# Designing a minibinder for a TetR family regulator

The target is a TetR family transcriptional regulator from Gracilibacillus.

Target sequence: MAARRAVEQELTRQMIIDVAHELFVEEGYQNVSMRKIARSLGYSHGAIYYHFKNKADLLTAMVDQDFAMINNEIDKLDHLNMKNEEKLRQLLLGYIQFGVNHKHHYEVMFMIRDKEVNSHTMESPNKSYYRFSKKVAELTNNQLPVTVIWSVFLMLHGFVAQYCRTDQSYENIRGLAETHVHLILRAINN

Starting binder: DDDDDFYVSEEEMREFLALLRRTVDSFEDAGDVDDEDVEELKALAQEIESAIGSLSPKTFFEAAGWLLRQFLRLLSEYAFSRFRRARR

The two are predicted to dock like this:
Amino acid sequence: MAARRAVEQELTRQMIIDVAHELFVEEGYQNVSMRKIARSLGYSHGAIYYHFKNKADLLTAMVDQDFAMINNEIDKLDHLNMKNEEKLRQLLLGYIQFGVNHKHHYEVMFMIRDKEVNSHTMESPNKSYYRFSKKVAELTNNQLPVTVIWSVFLMLHGFVAQYCRTDQSYENIRGLAETHVHLILRAINN
Amino acid sequence: DDDDDFYVSEEEMREFLALLRRTVDSFEDAGDVDDEDVEELKALAQEIESAIGSLSPKTFFEAAGWLLRQFLRLLSEYAFSRFRRARR
Repeated sequence: MAARRAVEQELTRQMIIDVAHELFVEEGYQNVSMRKIARSLGYSHGAIYYHFKNKADLLTAMVDQDFAMINNEIDKLDHLNMKNEEKLRQLLLGYIQFGVNHKHHYEVMFMIRDKEVNSHTMESPNKSYYRFSKKVAELTNNQLPVTVIWSVFLMLHGFVAQYCRTDQSYENIRGLAETHVHLILRAINN
Repeated sequence: DDDDDFYVSEEEMREFLALLRRTVDSFEDAGDVDDEDVEELKALAQEIESAIGSLSPKTFFEAAGWLLRQFLRLLSEYAFSRFRRARR
């Protein structure tokens, strides 16, 4: 029948990152070891170290991947043939959809309070906030003050933070997300 | 690179940092968050403010992104602490 996972399926960096995300969110960075990650995957302790030198190396790779995903979604807007107002709507909805559909990633990026996570995080989150802020500014013809752009981000975060710790799918809350984004758009247009 | 026409004035930068600082002070007064974490956030905001005249808009927003991330983590800690106490 199907061969053992360690024998037939090569352990990948992505498999390790995915399990690490879940464990860090559930138990906290300090309470998760490379051994625990290996045990959860059904692989040897040494197999994990083949891919990552230590827990900090894994955390760095995980965070970088998370923000690459966000940046790619922002960049896709440049390829859409639509008016800036609709691009802005898609940007804001896309933020919520990303956070709700990638709950573990979102929590690692913005919600877990842990000094080692803070000290090991790369500059990727900073660049992502810059790219988000720049895109909002471009799509609003550079009319929004910095504090308004910040407030838009806080309003999006508040929505995602509410639902990323639930079992709700984006489909289940899509109407609420659309209402929330509608209110944001009305607020910045006045 | 090209500044990408993304502009923020020194006045806007200072207003943002002042707002953040006032908000963080309220967390410290409540005592629901780690004082060391509050002081680290204040120190970062002060460092940005001290360099404000030499920051490009891009560099400012990248630093603001770091501040935002630390602020959101503190905000989550504060809200959870308040919720837990209220339910006791």

Every structure and binding outcome here is computed; none is measured.

## Design 1

Q: What binding outcome do we expect from the binder swap K58→I, with the starting binder as our baseline?

A: Likely impaired. Binder K58, on helix 3, lies against target Y130, but with isoleucine the binder cannot be placed reliably. Perhaps this spot prefers a flexible side chain with a polar tip to a branched hydrocarbon.

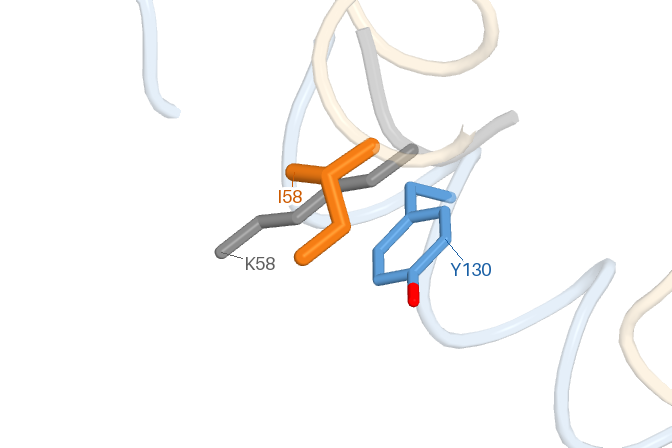
K58→I overlaid on the baseline pose near target Y130, with the old side chain gray, the new one orange and the target blue. These views use one predicted model apiece and draw its polar contacts as dashes; the discussion ignores those that don't recur across predictions.

## Design 2

Q: Do V8→F, E12→F and F61→W together improve predicted binding, or are they a liability?

A: They are a predicted liability. Binder V8 touches target V146, binder E12 grazes it, and binder F61 nestles among target Y129, Y130, S133 and V146. The variant has no dependable pose. Enlarging all three may crowd this patch, though we cannot single out one swap.

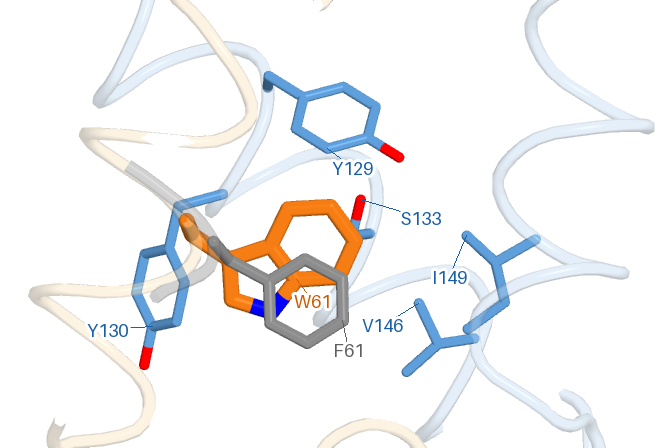
F61→W overlaid on the baseline pose, with target Y129, Y130, S133, V146 and I149.

## Design 3

Q: Does the variant with K58→Q and R73→I hold the target more tightly in the model?

A: Seemingly yes. Binder Q58 keeps the contact with target Y130. Binder R73 hydrogen-bonds to target N118 and the backbone of V108 and M109; isoleucine gives up those bonds and rests against target F110 and R113. Meanwhile, binder R69 gains contact with target V63 and F67. The new packing may outweigh the lost bonds. Both swaps enter the baseline.

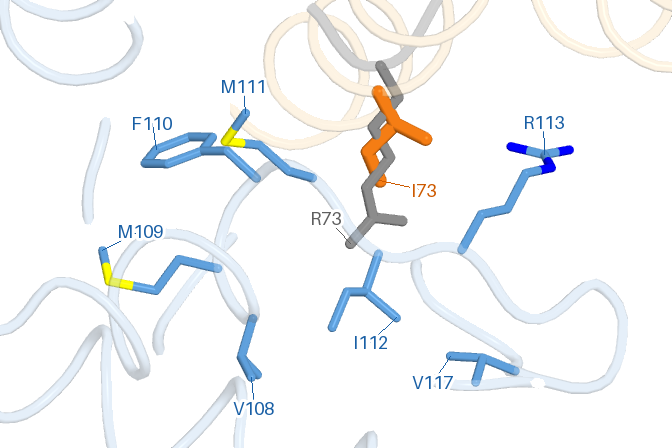
R73→I beside target V108, M109, F110 and R113.

## Design 4

Q: How do we expect F61→H, L72→N and E77→K to affect binding?

A: It is likely much impaired, and no clear binding arrangement emerges. In the baseline, binder F61 meets target Y129 and Y130, while binder L72 meets target F110 and H157. More polar replacements may suit these rings poorly, and lysine at binder position 77 could repel nearby target R113.

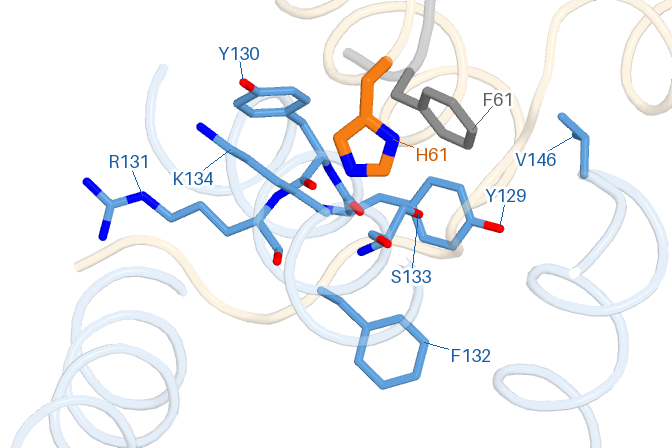
F61→H overlaid on the baseline pose, with target Y129, Y130, S133 and V146.

## Design 5

Q: Are L20→A and L72→Q predicted to help binding or hurt it?

A: They are predicted to hurt it. Binder L20 only brushes target W150, whereas binder L72 sits against target F110 and H157. That makes the polar glutamine the likelier cause, but the swaps come together and the variant's placement is uncertain.

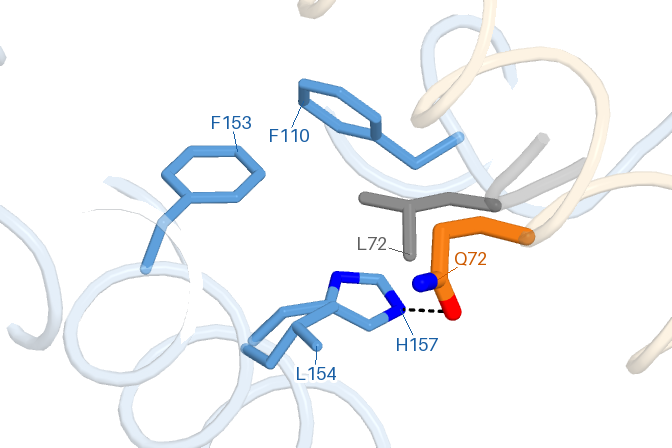
L72→Q with target F110, F153, L154 and H157.

## Design 6

Q: Do E12→P, P57→L and E62→Y tighten the modelled grip?

A: Seemingly not; it loosens greatly, leaving no trustworthy pose. Binder E12 touches target V146, binder E62 touches target N126 and Y130, and binder P57 has no consistent partner. Proline could disturb helix 1 because it lacks a backbone amide hydrogen, and tyrosine may fit poorly in glutamate's place.

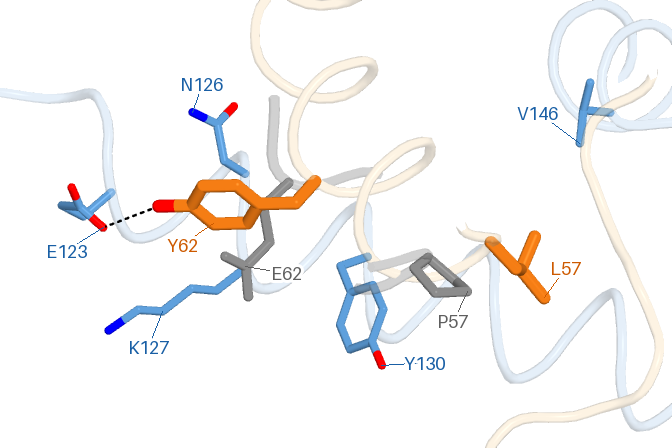
E62→Y and P57→L with target E123, N126, K127, Y130 and V146.

## Design 7

Q: Where do E12→L, D34→E and E62→L leave expected binding relative to the baseline?

A: Likely far weaker. The swaps remove charge from binder E12 and E62 and lengthen binder D34, which forms a salt bridge with target K115. The new complex is too uncertain for its contacts to explain the loss.

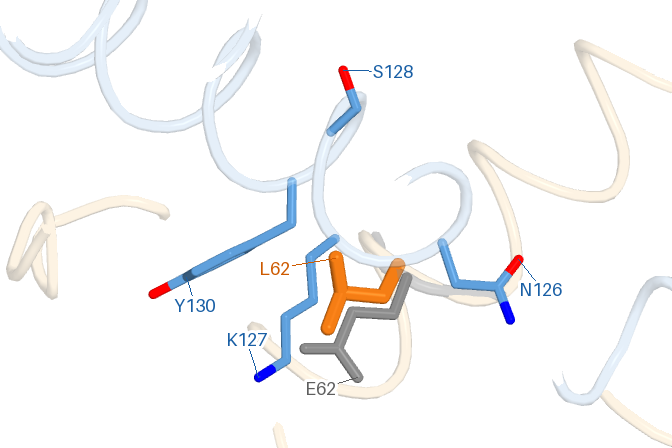
E62→L overlaid on the baseline pose, with target N126, K127, S128 and Y130.

## Design 8

Q: Do A45→I and W66→G improve predicted binding, or are they a liability?

A: They improve predicted binding. Binder position 45 makes no lasting target contact either way. Binder W66 leans on target S119, H120 and N126; glycine loses that packing but makes a backbone hydrogen bond to N126. Binder R69 also gains a bond to the backbone of target V108. Removing the ring may let helix 3 seat better, though isoleucine could contribute indirectly. We keep both swaps.

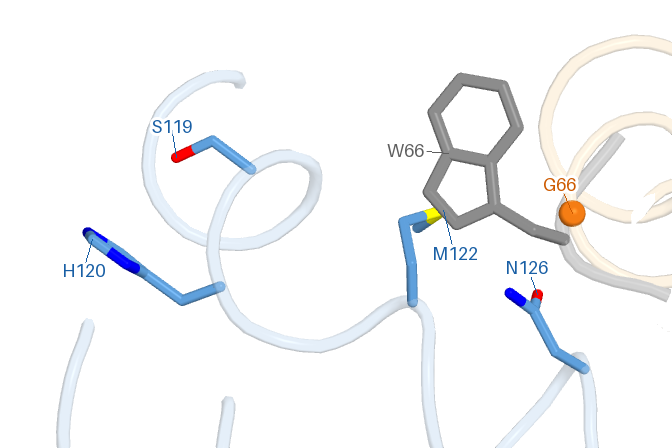
W66→G with target S119, H120, M122 and N126.

## Design 9

Q: Does the variant with L20→A, Q58→R and F61→V hold on more tightly in the model?

A: Seemingly yes. Binder A20 loses touch with target W150, and binder R58 stays on target Y130. Binder V61 retains target Y129 and Y130 while releasing S133, V146 and I149. Elsewhere, binder L44, L68 and R69 gain target H120, L154 and F67, respectively. Less bulk may let the rest of the interface settle. All three join the baseline, which also points suspicion in design 5 toward L72→Q.

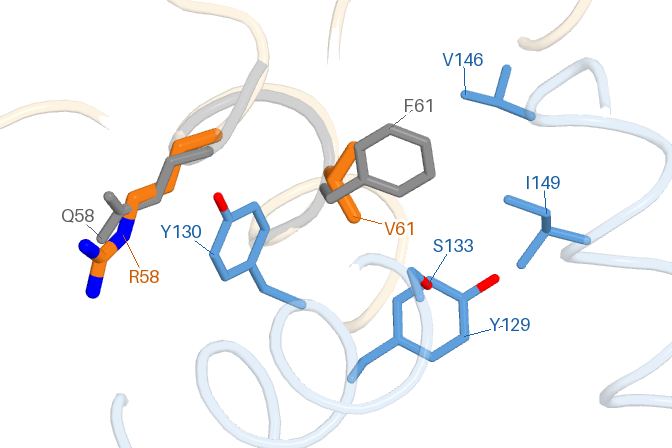
F61→V and Q58→R with target Y129, Y130, S133, V146 and I149.

## Design 10

Q: What binding outcome do we expect from F6→Q, E62→H and F71→Q?

A: Likely severely impaired, with no convincing fit. Binder F6 reaches from a loop to target Y130, S133, K134, A137 and V146, and binder F71 contacts target W150. Glutamine probably cannot replace those broad nonpolar faces. Histidine may also upset the contacts of binder E62 with target N126, K127 and Y130.

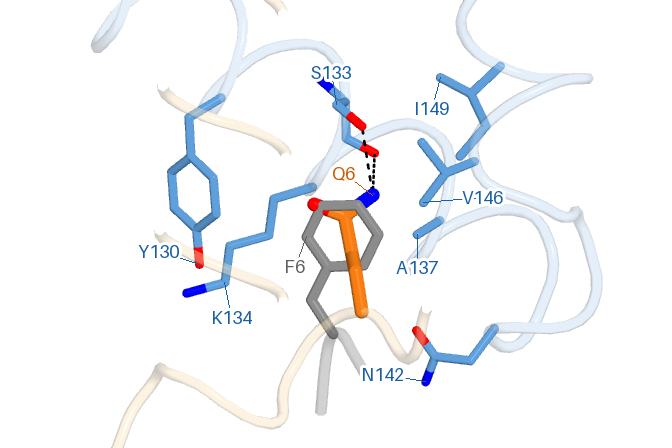
F6→Q with target Y130, S133, K134, A137 and V146.

## Design 11

Q: Are L72→I and I73→G a predicted gain or a liability?

A: A predicted liability. Binder I72 keeps target F110 and H157 but loses F153. Binder G73 preserves the backbone hydrogen bond with target F110, yet has no side chain to lay against F110 and R113. Thinner packing is a plausible cause, and glycine may also loosen the helix here.

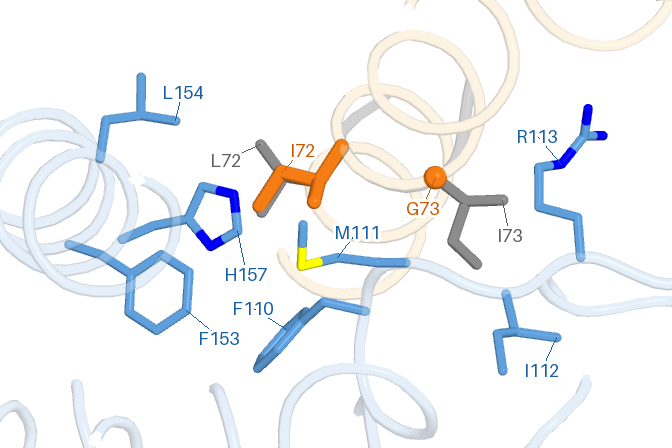
L72→I and I73→G with target F110, R113, F153 and H157.

## Design 12

Q: Do R58→M, G65→L and S76→M give a firmer predicted hold?

A: Seemingly not; the modelled grip loosens sharply, and the pose is unresolved. Binder G65 just skims target N126 and Y129, where leucine may not fit. The methionines remove the charge of binder R58 beside target Y130 and the hydroxyl of binder S76, a residue that hydrogen-bonds to target R165. Any of these could matter.

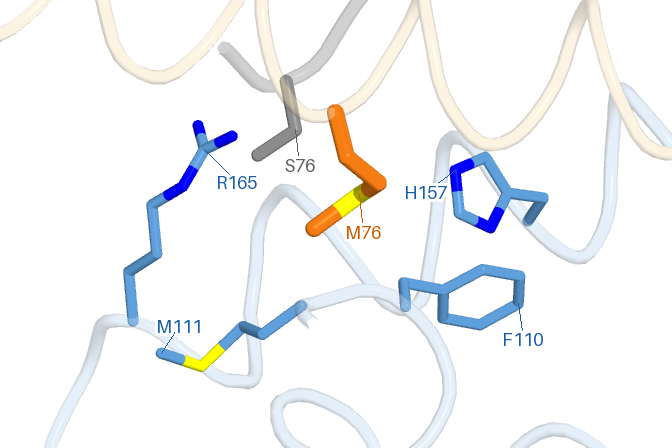
S76→M with target F110, M111, H157 and R165.

## Design 13

Q: How does expected binding with D37→Q, E62→W and S76→Y compare with the baseline?

A: It is likely impaired, despite added contacts. Binder W62 reaches target E123, and binder Y76 adds packing against target R165 while keeping the hydrogen bond. However, binder Q37 loses the salt bridge to target R113, and binder G66, L68 and R69 lose links to target N126, L154 and F110, respectively. The large rings may gain contact at the expense of the central fit.

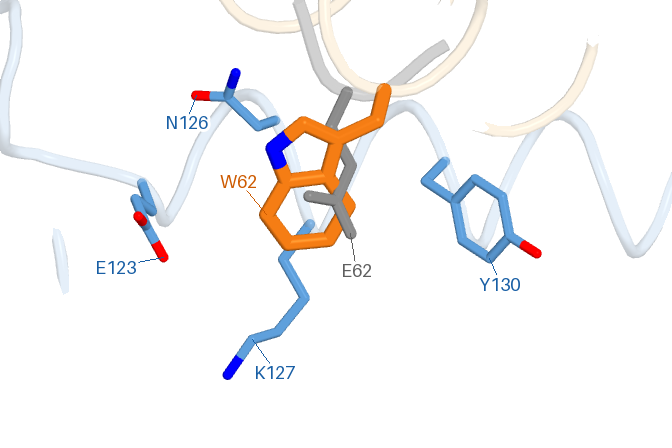
E62→W with target E123, N126, K127 and Y130.

## Design 14

Q: Do D3→M and R69→V improve predicted binding, or set it back?

A: They are a major predicted setback. Binder R69 lies along target F67, F110 and P125 and hydrogen-bonds to the backbone of target M109 and S119. Valine, short and nonpolar, keeps only F110 and P125. Binder M3 also loses aspartate's hydrogen bond to target Y130, so both swaps may contribute.

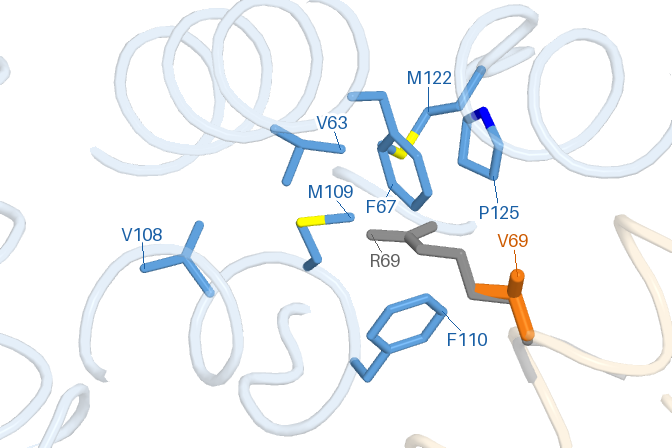
R69→V with target F67, M109, F110 and P125.

## Design 15

Q: Does the variant with G65→F, L74→D and E77→D cling more tightly in the model?

A: Seemingly not; its predicted hold is far weaker. Binder F65 touches target F110, P125, N126, Y129, W150 and F153, and both aspartates form salt bridges with target R113. Yet binder E62, G66 and L68 lose links to target Y130, N126 and Y129, respectively. The ring may act as a wedge, although its effect is not isolated.

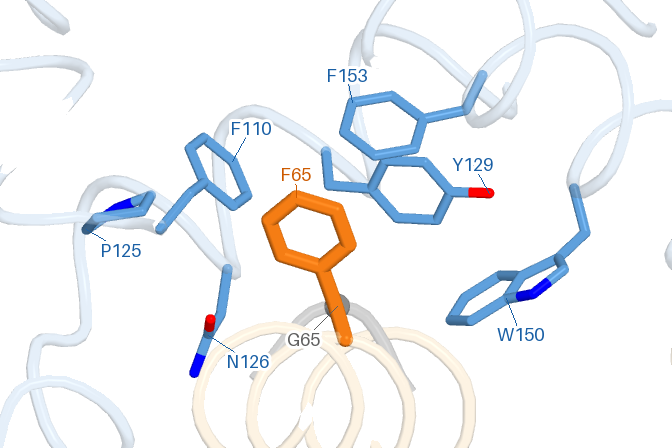
G65→F with target F110, P125, N126, Y129, W150 and F153.

## Design 16

Q: What is the expected binding outcome of R69→D alone?

A: Likely greatly impaired. Aspartate keeps only target P125, losing F67, F110 and the backbone bonds to M109 and S119. Binder L44, E62 and L68 shed contacts too. Arginine's reach and hydrogen-bond donors appear important, since both aspartate and the earlier valine lack them.

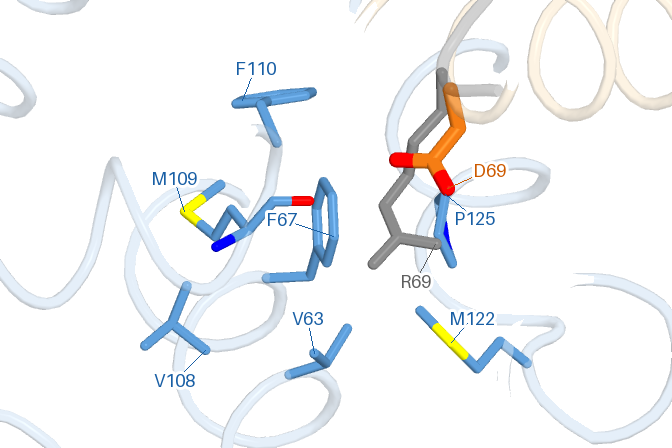
R69→D with target F67, M109, F110 and P125.

## Design 17

Q: Are F6→S, L68→Y and I73→N predicted to be an asset or a liability?

A: A serious predicted liability, with no reliable placement. Binder L68 sits among target Y129, W150, F153 and L154, where tyrosine may be too large. The other swaps put polar groups where binder F6 meets target Y130 and A137 and binder I73 meets target F110. We cannot separate these effects.

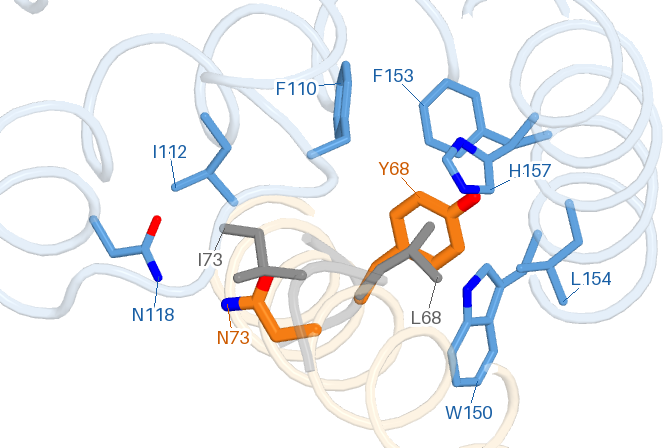
L68→Y and I73→N with target F110, W150, F153, L154 and H157.

## Design 18

Q: Does the F16→L variant hold the target more tightly in the model?

A: Seemingly yes. Binder F16, on helix 1, rests on target W150; leucine keeps that contact and adds V146 and T147. Binder L67 also reaches target W150, although binder L72 loses target F153. Leucine may follow this surface better than a flat ring does. We keep the swap.

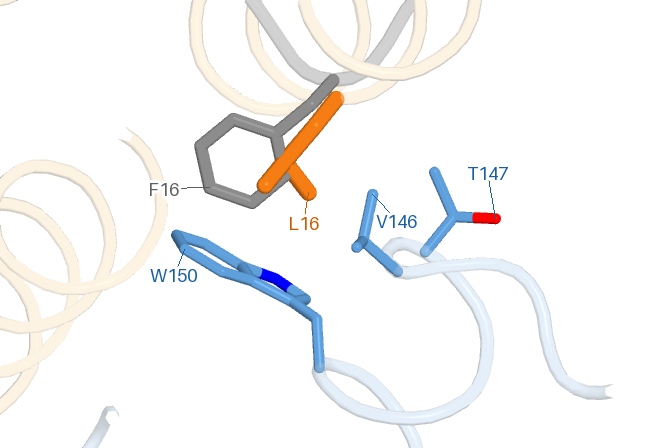
F16→L with target V146, T147 and W150.

## What this target wants

Design 18 is the best overall, carrying F16→L, L20→A, A45→I, K58→R, F61→V, W66→G and R73→I. Its interface is modelled with confidence, and its predicted binding is far better than the starting binder's.

Final sequence: DDDDDFYVSEEEMRELLALARRTVDSFEDAGDVDDEDVEELKALIQEIESAIGSLSPRTFVEAAGGLLRQFLILLSEYAFSRFRRARR

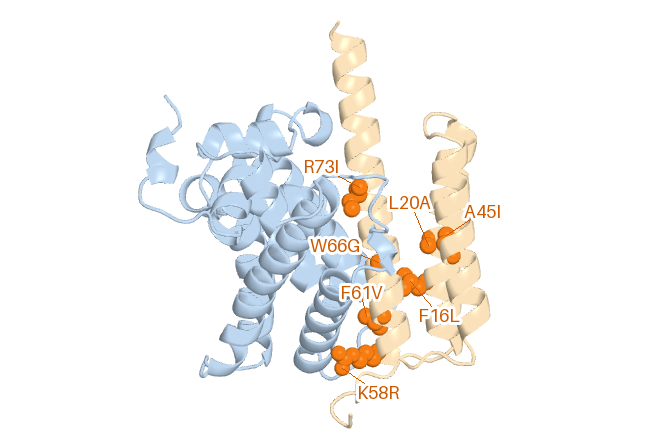
The final complex, with the target pale blue, the binder pale orange and side chains that differ from the start as orange spheres.

The predictions favor an interface built on binder helix 3. The clearest preference is arginine at 69, which reaches the target backbone. Around it, they favor aliphatic side chains: binder L68, L72 and I73 cover the region of target F110, Y129 and W150, supported by binder L16 from helix 1. Binder F6 adds an aromatic contact from the loop.

At the edges, they favor a long, polar-tipped residue at binder position 58, glutamate at 62, and acidic binder D37 and E77 facing target R113. Small residues suit binder positions 61, 65, 66 and 76. Most of these preferences rest on combined swaps; only positions 16, 58 and 69 are tested alone.

The predictions argue against shortening binder R69, making the nonpolar contacts polar, or crowding helix 3 with large rings, whose extra contacts can come with a poorer overall fit.